The target was a nonstructural protein from unclassified Microviridae.

Target sequence: MKTWNVRDQTDTTLATTLARTYKEIEATYKHVRTAATIEDAEFYIDMVFRKKAFANDIEMEQIRRRINNGEEE

Starting nanobody, numbered sequentially rather than by an antibody scheme: QVQLQESGGGLVQAGGSLRLSCAASERTYRLNDIGWFRQAPGREREFLAQINLIEDTTYYAESVKDRTTISRDNAKNTVYLEMNNLNADDTGIYFCAATDLGPLRDPGNADYWGQGTQVTVSS

The structures and binding effects described here were model predictions, and experiments might show something different.

The predicted effect of changing the binder's glutamate 55 to lysine and aspartate 106 to lysine was much weaker binding. In CDR2, Glu55 had grazed target Lys23 and Ala27, while in CDR3, Asp106 had packed against and hydrogen-bonded to target Trp4. The mutant could not be placed reliably. Repulsion from target Lys23 was plausible, but the two charge reversals could not be judged separately.

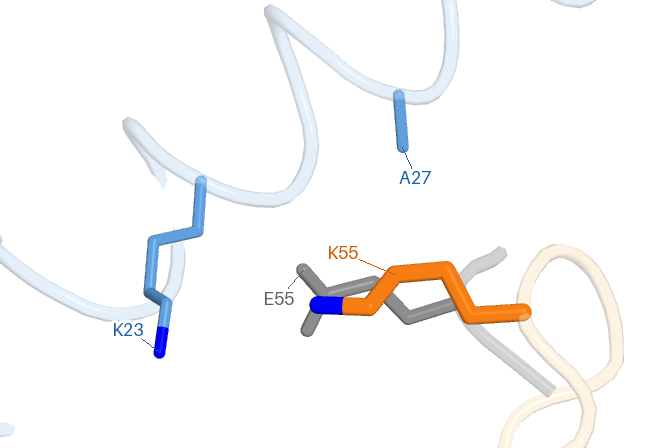
Glutamate 55 to lysine, overlaid on the earlier pose near target Lys23 and Ala27, with the old side chain gray, the new one orange and target residues blue. The close-ups each come from a single predicted structure, whose polar contacts are dashed; the description keeps to bonds found in a majority of the models.

The mutant with leucine 101 to valine and aspartate 106 to glutamate lost predicted strength against the best design so far, still the starting nanobody. Leu101 in CDR3 had rested on target Lys51 and Phe54. Valine may have been too short to reach them, or glutamate too long for the bond to target Trp4, but no dependable pose emerged to test either idea.

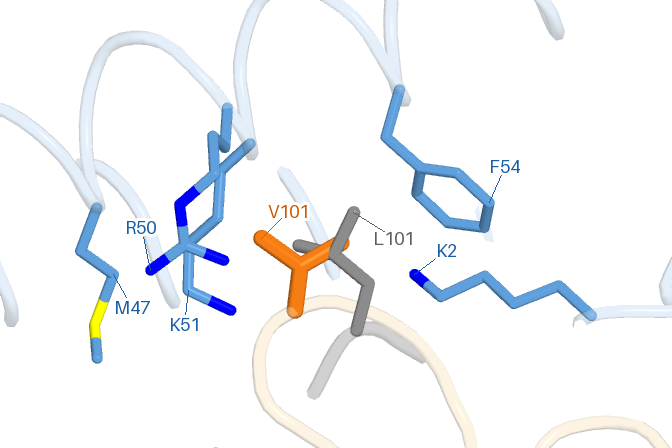
Leucine 101 to valine, near target Arg50, Lys51 and Phe54.

For glutamate 55 to glutamine alone, the computed call was worse. Glutamine kept the size of the side chain but dropped its charge, perhaps losing a weak attraction to target Lys23. The mutant's placement was too uncertain to confirm this.

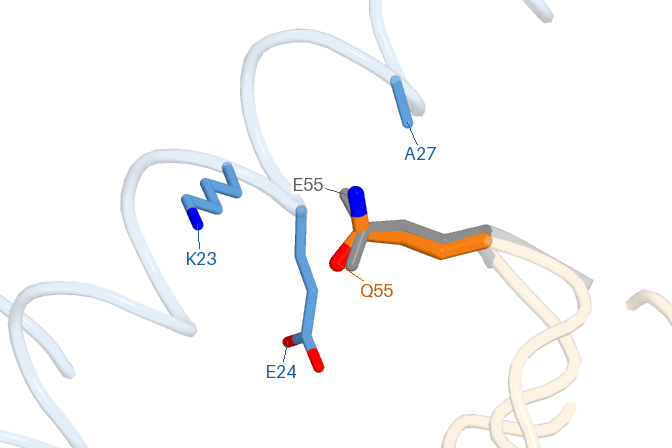
Glutamate 55 to glutamine, near target Lys23, Glu24 and Ala27.

Introducing asparagine 52 to glutamate and aspartate 106 to threonine left predicted binding about the same. Asn52 in CDR2 had hydrogen-bonded to target Glu24. Glu52 instead formed a salt bridge with target Arg20 while sitting close to the like charge of Glu24, so gain and penalty may have cancelled. Thr106 gave up the contact with target Trp4. Neither mutation was kept.

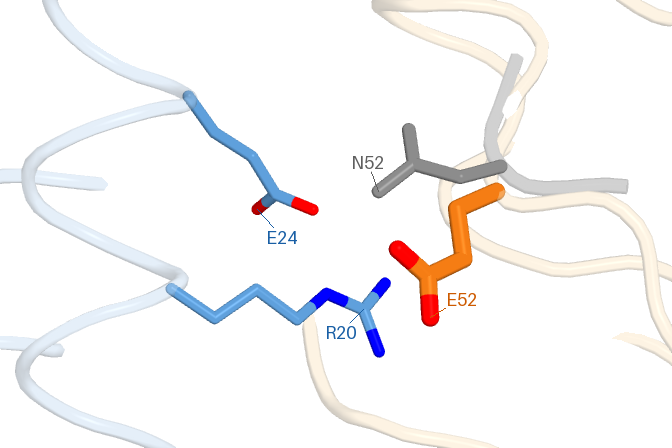
Asparagine 52 to glutamate, with target Arg20 and Glu24.

Changing aspartate 33 to glutamate and glutamate 55 to leucine was expected to make binding stronger. In CDR1, Glu33 behaved as aspartate had, pairing with target Arg20 while lying near target Glu24. Leu55 turned a glancing contact into packing on target Lys23 and Glu24, whose side chains offer nonpolar carbon behind their charged tips. That made leucine the likelier contributor, although this pair could not establish it. Both mutations were carried forward.

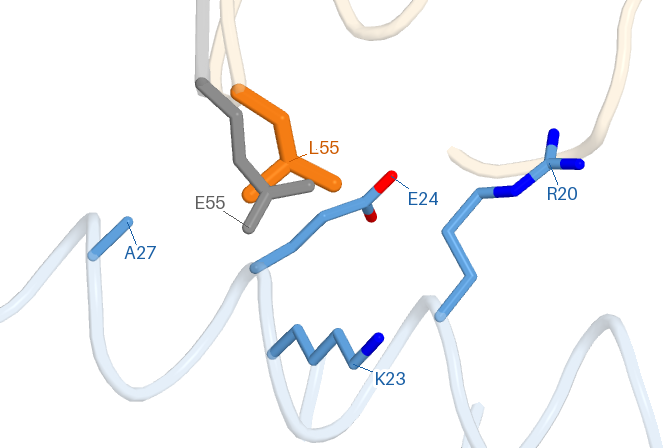
Glutamate 55 to leucine, with target Arg20, Lys23, Glu24 and Ala27.

With glycine 108 to threonine and asparagine 109 to phenylalanine, the modelled interaction roughly kept the strength of the best design so far. These CDR3 residues faced the target's N-terminal loop. Thr108 only brushed it, as glycine had, and Phe109 packed on target Lys2 where asparagine had packed on target Trp4. One contact seemed to replace another, and the pair was not retained.

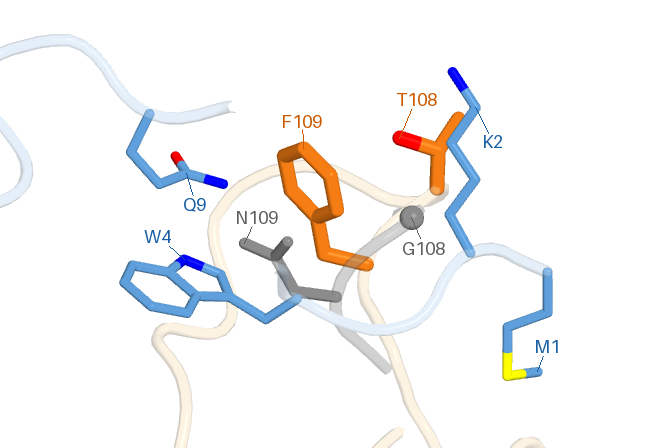
Glycine 108 to threonine and asparagine 109 to phenylalanine, near target Met1, Lys2 and Trp4.

Leucine 101 to isoleucine was predicted to be better. Isoleucine preserved the packing on target Arg50, Lys51 and Phe54 and added a backbone hydrogen bond to Lys51. Binder Pro103 also came against target Phe54, and binder Ile54 gained a backbone hydrogen bond to target His31. Leucine and isoleucine are the same size, so branching nearer the backbone may have seated the loop more snugly. Ile101 joined the best design so far.

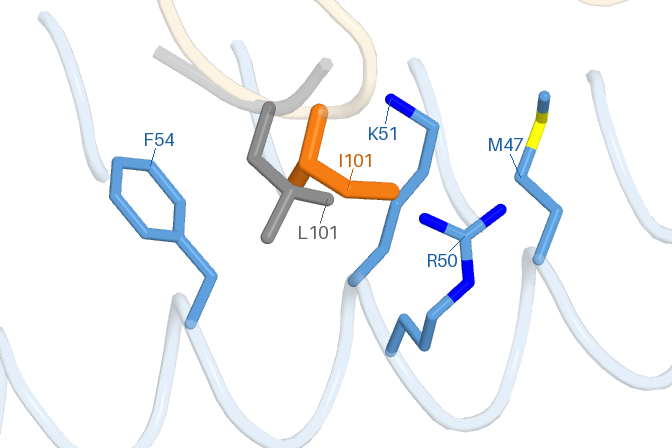
Leucine 101 to isoleucine, with target Met47, Arg50, Lys51 and Phe54.

Introducing isoleucine 101 to tyrosine and glycine 102 to arginine lowered predicted binding. Tyr101 kept the contacts of isoleucine, and Arg102 packed on target Phe54, which glycine had hardly reached. The contacts did not explain the loss, though placing arginine near target Arg50 and Lys51 may have carried a cost.

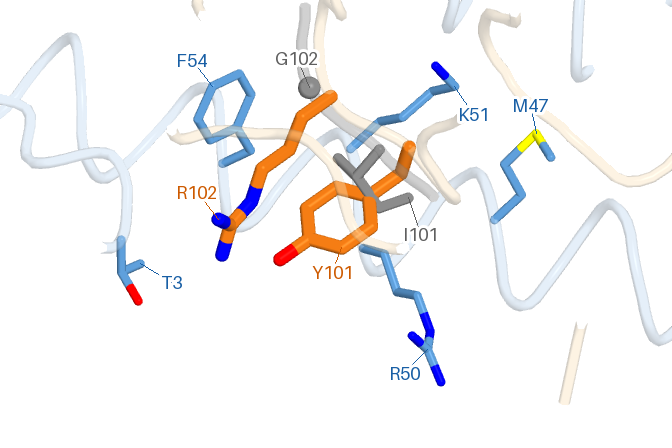
Isoleucine 101 to tyrosine and glycine 102 to arginine, with target Arg50, Lys51 and Phe54.

The expected effect of leucine 55 to glycine with proline 103 to valine was far weaker binding. Glycine lost the packing on target Lys23 and Glu24, and Val103 met target Trp4 instead of Thr17 and Phe54. The binder shifted, and its Arg30 lost both a salt bridge to target Asp40 and packing on target Phe43. Removing a packing side chain while loosening CDR3 probably unsettled the wider interface.

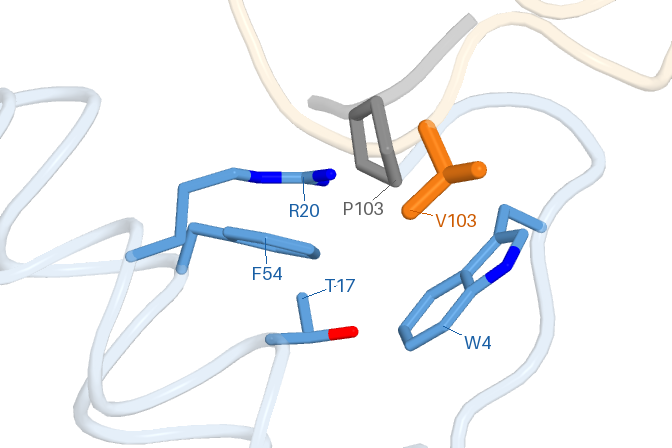
Proline 103 to valine, with target Trp4, Thr17, Arg20 and Phe54.

Reverting leucine 55 to glutamate and isoleucine 101 to leucine gave an interaction computed to be much weaker than that of the best design so far. Glu55 still packed on target Lys23 and hydrogen-bonded to the backbone of target Glu24. Leu101, however, held only target Arg50, losing Lys51 and Phe54. With Glu33 still present, the result suggested that the earlier gains depended largely on one or both of the reverted positions.

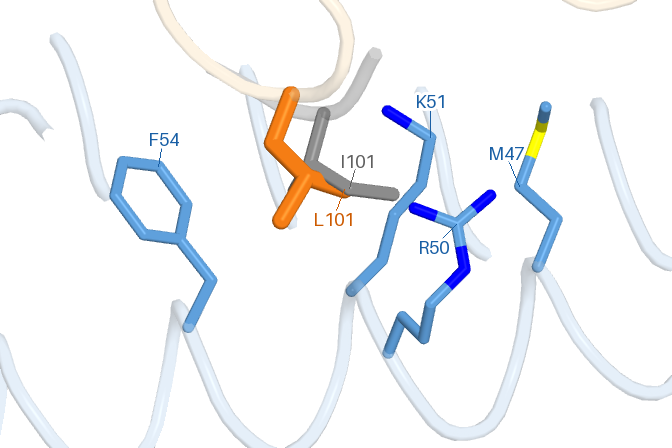
Isoleucine 101 to leucine, with target Met47, Arg50, Lys51 and Phe54.

For isoleucine 34 to valine with leucine 53 to phenylalanine, the model's call was better. Position 34 in CDR1 made no lasting target contact before or after, and Phe53 in CDR2 only skimmed target His31, which leucine had not steadily reached. Neighboring binder Ile54 did gain packing on that histidine. The benefit may have come indirectly through loop positioning, and neither mutation could be credited alone. Both were carried forward.

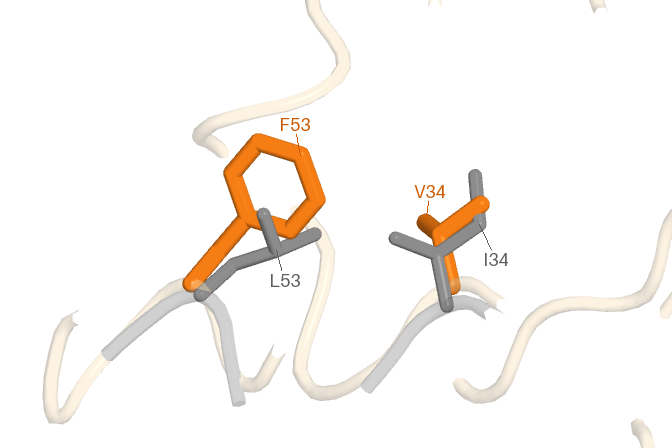
Isoleucine 34 to valine and leucine 53 to phenylalanine, with no target residue close enough to be drawn.

Introducing tyrosine 29 to asparagine and glutamate 33 to tyrosine sharply lowered predicted binding. Tyr29 in CDR1 had hydrogen-bonded to target Asp40 and, through a backbone bond, to target Tyr44. The shorter asparagine kept only a faint touch on Tyr44. Tyr33 removed a like charge near target Glu24 and hydrogen-bonded to target Arg20, so the loss of Tyr29 seemed the likelier cause. Binder Ile54 also lost its hold on target His31.

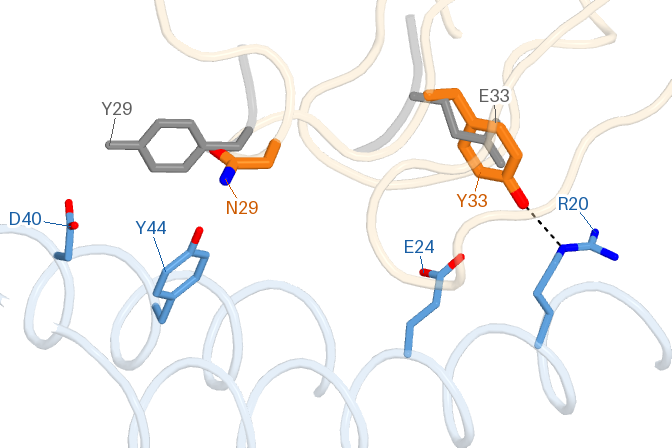
Tyrosine 29 to asparagine and glutamate 33 to tyrosine, with target Arg20, Glu24, Asp40 and Tyr44.

Changing aspartate 100 to glutamate and isoleucine 101 to leucine was expected to make binding weaker. Asp100 had lain at the fringe of target Met47 and Arg50, and Glu100 made no stable contact. Leu101 stayed on target Lys51 and Phe54 but lost the packing on Arg50, and its backbone bond moved from Lys51 to target Arg20. This again fitted a preference for isoleucine, though Glu100 may have contributed.

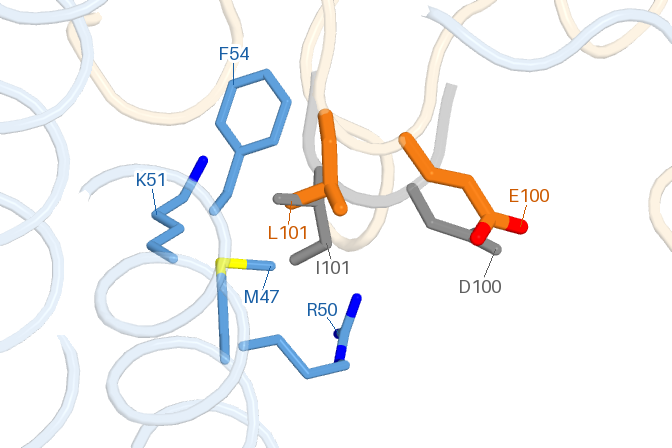
Aspartate 100 to glutamate and isoleucine 101 to leucine, with target Met47, Arg50, Lys51 and Phe54.

The mutant with arginine 30 to leucine and leucine 55 to tyrosine lost a great deal of predicted strength against the best design so far. Arg30 in CDR1 had formed salt bridges with target Glu39 and Asp40 and packed on target Phe43. Leucine could not supply that charge. The binder adopted a different pose, with Leu30 just reaching target Arg20 and Tyr55 lying on target Lys51 and Phe54, away from the patch Leu55 had covered. Either mutation could have driven the move.

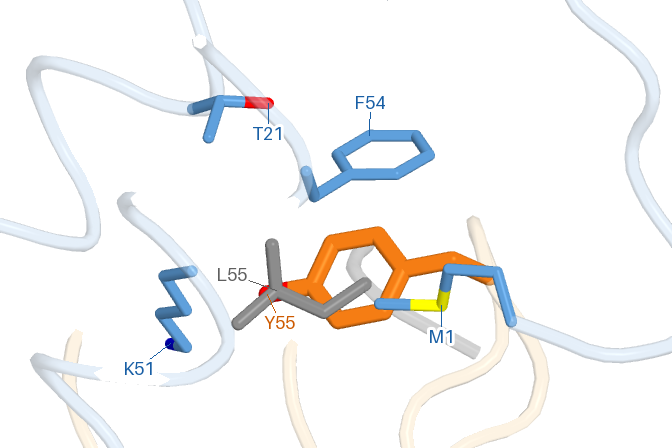
Leucine 55 to tyrosine, with the old binder overlaid on the new pose, near target Lys51 and Phe54.

Leucine 55 to arginine with proline 103 to leucine was computed to be worse. Arg55 still packed on target Lys23 and Glu24, but lost target Arg20 and brought a positive charge close to Lys23. Leu103 lay on target Thr17 and Arg20, giving up proline's contacts with target Trp4 and Phe54. Charge repulsion and a less well fitted CDR3 were both plausible costs.

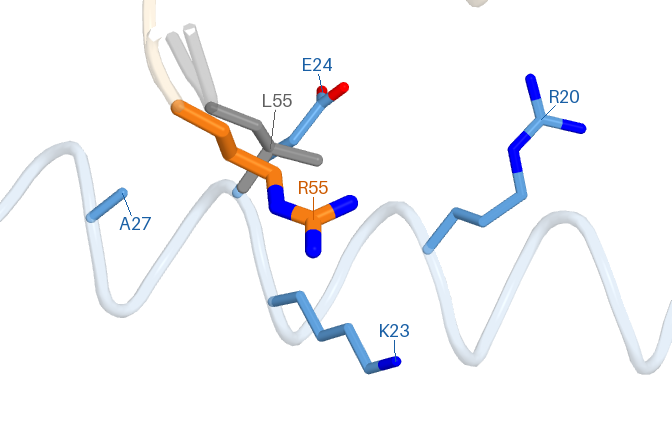
Leucine 55 to arginine, with target Arg20, Lys23, Glu24 and Ala27.

Introducing leucine 55 to glutamate by itself lowered predicted binding. Glutamate retained packing on target Lys23 and Glu24 but not on target Arg20, and a regained salt bridge between binder Glu33 and that arginine did not compensate. This mutant isolated the value of Leu55. Covering the patch with a nonpolar side chain probably cost less than partly burying a charge beside target Glu24.

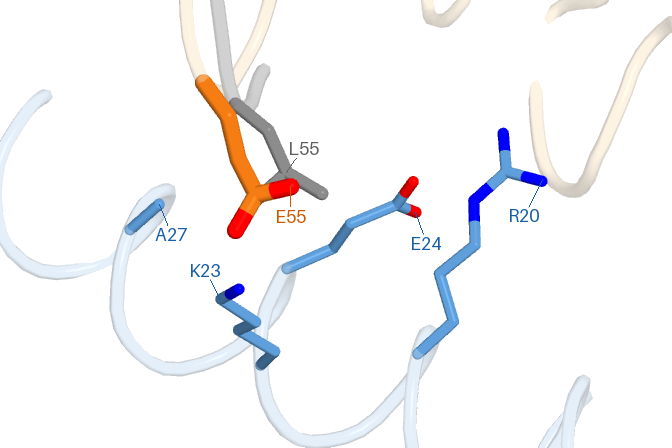
Leucine 55 to glutamate, with target Arg20, Lys23, Glu24 and Ala27.

The predicted effect of arginine 27 to tyrosine with proline 103 to arginine was much weaker binding. Binder Arg27 in CDR1 had sat at the edge of target Glu39 and Asp40, while Pro103 had nestled against target Trp4, Thr17 and Phe54. No trustworthy pose was found. A long, charged residue seemed a poor match for proline's largely nonpolar site, though losing a positive charge near the acidic patch may also have mattered.

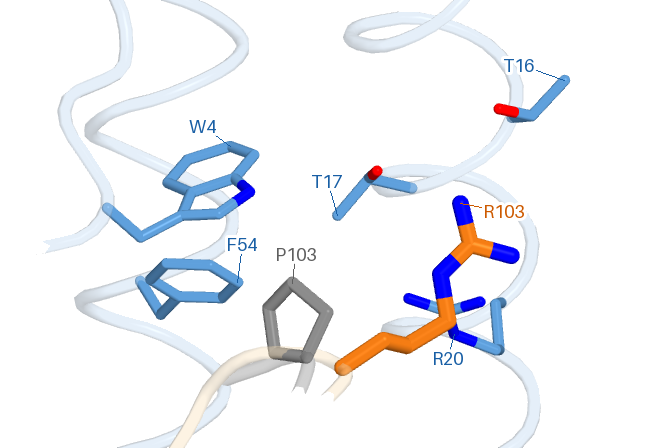
Proline 103 to arginine, overlaid on the earlier pose near target Trp4, Thr17, Arg20 and Phe54.

With aspartate 106 to threonine alone, the modelled interaction stayed about as strong as that of the best design so far. By then Asp106 only grazed target Trp4, Gln9 and Thr13, and threonine made no persistent contact, so little was apparently at stake. The mutation was not kept.

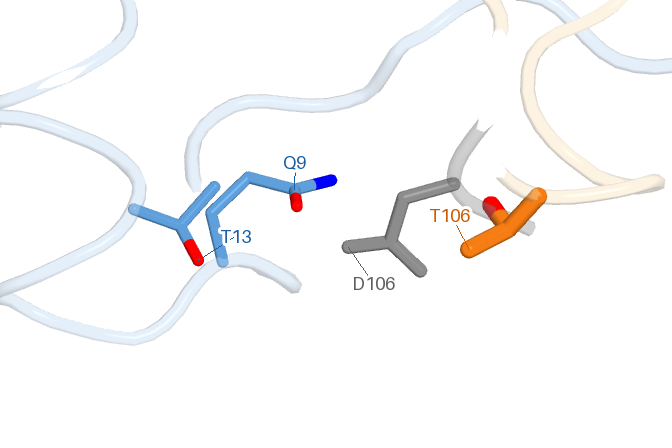
Aspartate 106 to threonine, near target Gln9 and Thr13.

The best design overall carried aspartate 33 to glutamate, isoleucine 34 to valine, leucine 53 to phenylalanine, glutamate 55 to leucine and leucine 101 to isoleucine. It was predicted to bind far better than the start, with moderate confidence in its modelled interface.

Final sequence: QVQLQESGGGLVQAGGSLRLSCAASERTYRLNEVGWFRQAPGREREFLAQINFILDTTYYAESVKDRTTISRDNAKNTVYLEMNNLNADDTGIYFCAATDIGPLRDPGNADYWGQGTQVTVSS

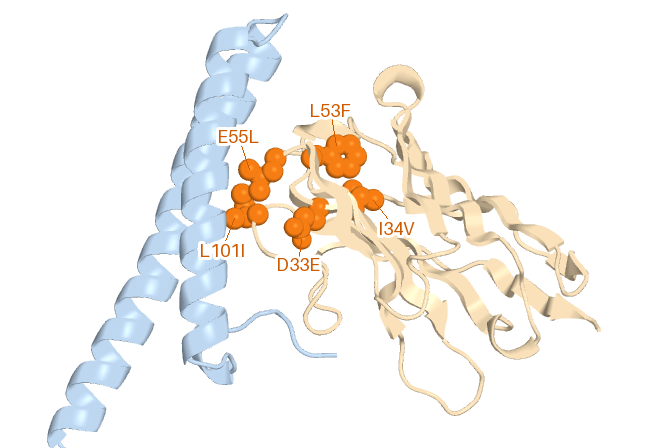
The whole final complex, with the target pale blue, the binder pale orange and the side chains that differ from the start as orange spheres.

The predictions favored medium-sized nonpolar side chains on the carbon-rich parts of this target's charged helices. The clearest cases, each supported by a single mutation, were binder Leu55 on target Arg20, Lys23 and Glu24, and binder Ile101 on target Arg50, Lys51 and Phe54. Binder Ile54, never mutated, packed on target Glu24, Ala27, His31 and Met47, with binder Val34 and Phe53 favored as a pair in apparently supporting roles. The compact binder Pro103 suited the site formed by target Trp4, Thr17 and Phe54.

At the target's acidic Glu39 and Asp40, the predictions favored keeping the binder's positive Arg30 and hydrogen-bonding Tyr29, although these, like Pro103, were only replaced alongside other mutations. Binder Asn32 and Asn52 supplied neutral hydrogen bonds to target Lys51 and Glu24, respectively, while positions 106, 108 and 109 tolerated some change without predicted gain. The models argued against trading Leu55 for a charged residue, glycine or tyrosine, against replacing Ile101 with leucine or tyrosine, and against adding positive charge near the target's basic residues, though most of that evidence also came from paired mutations.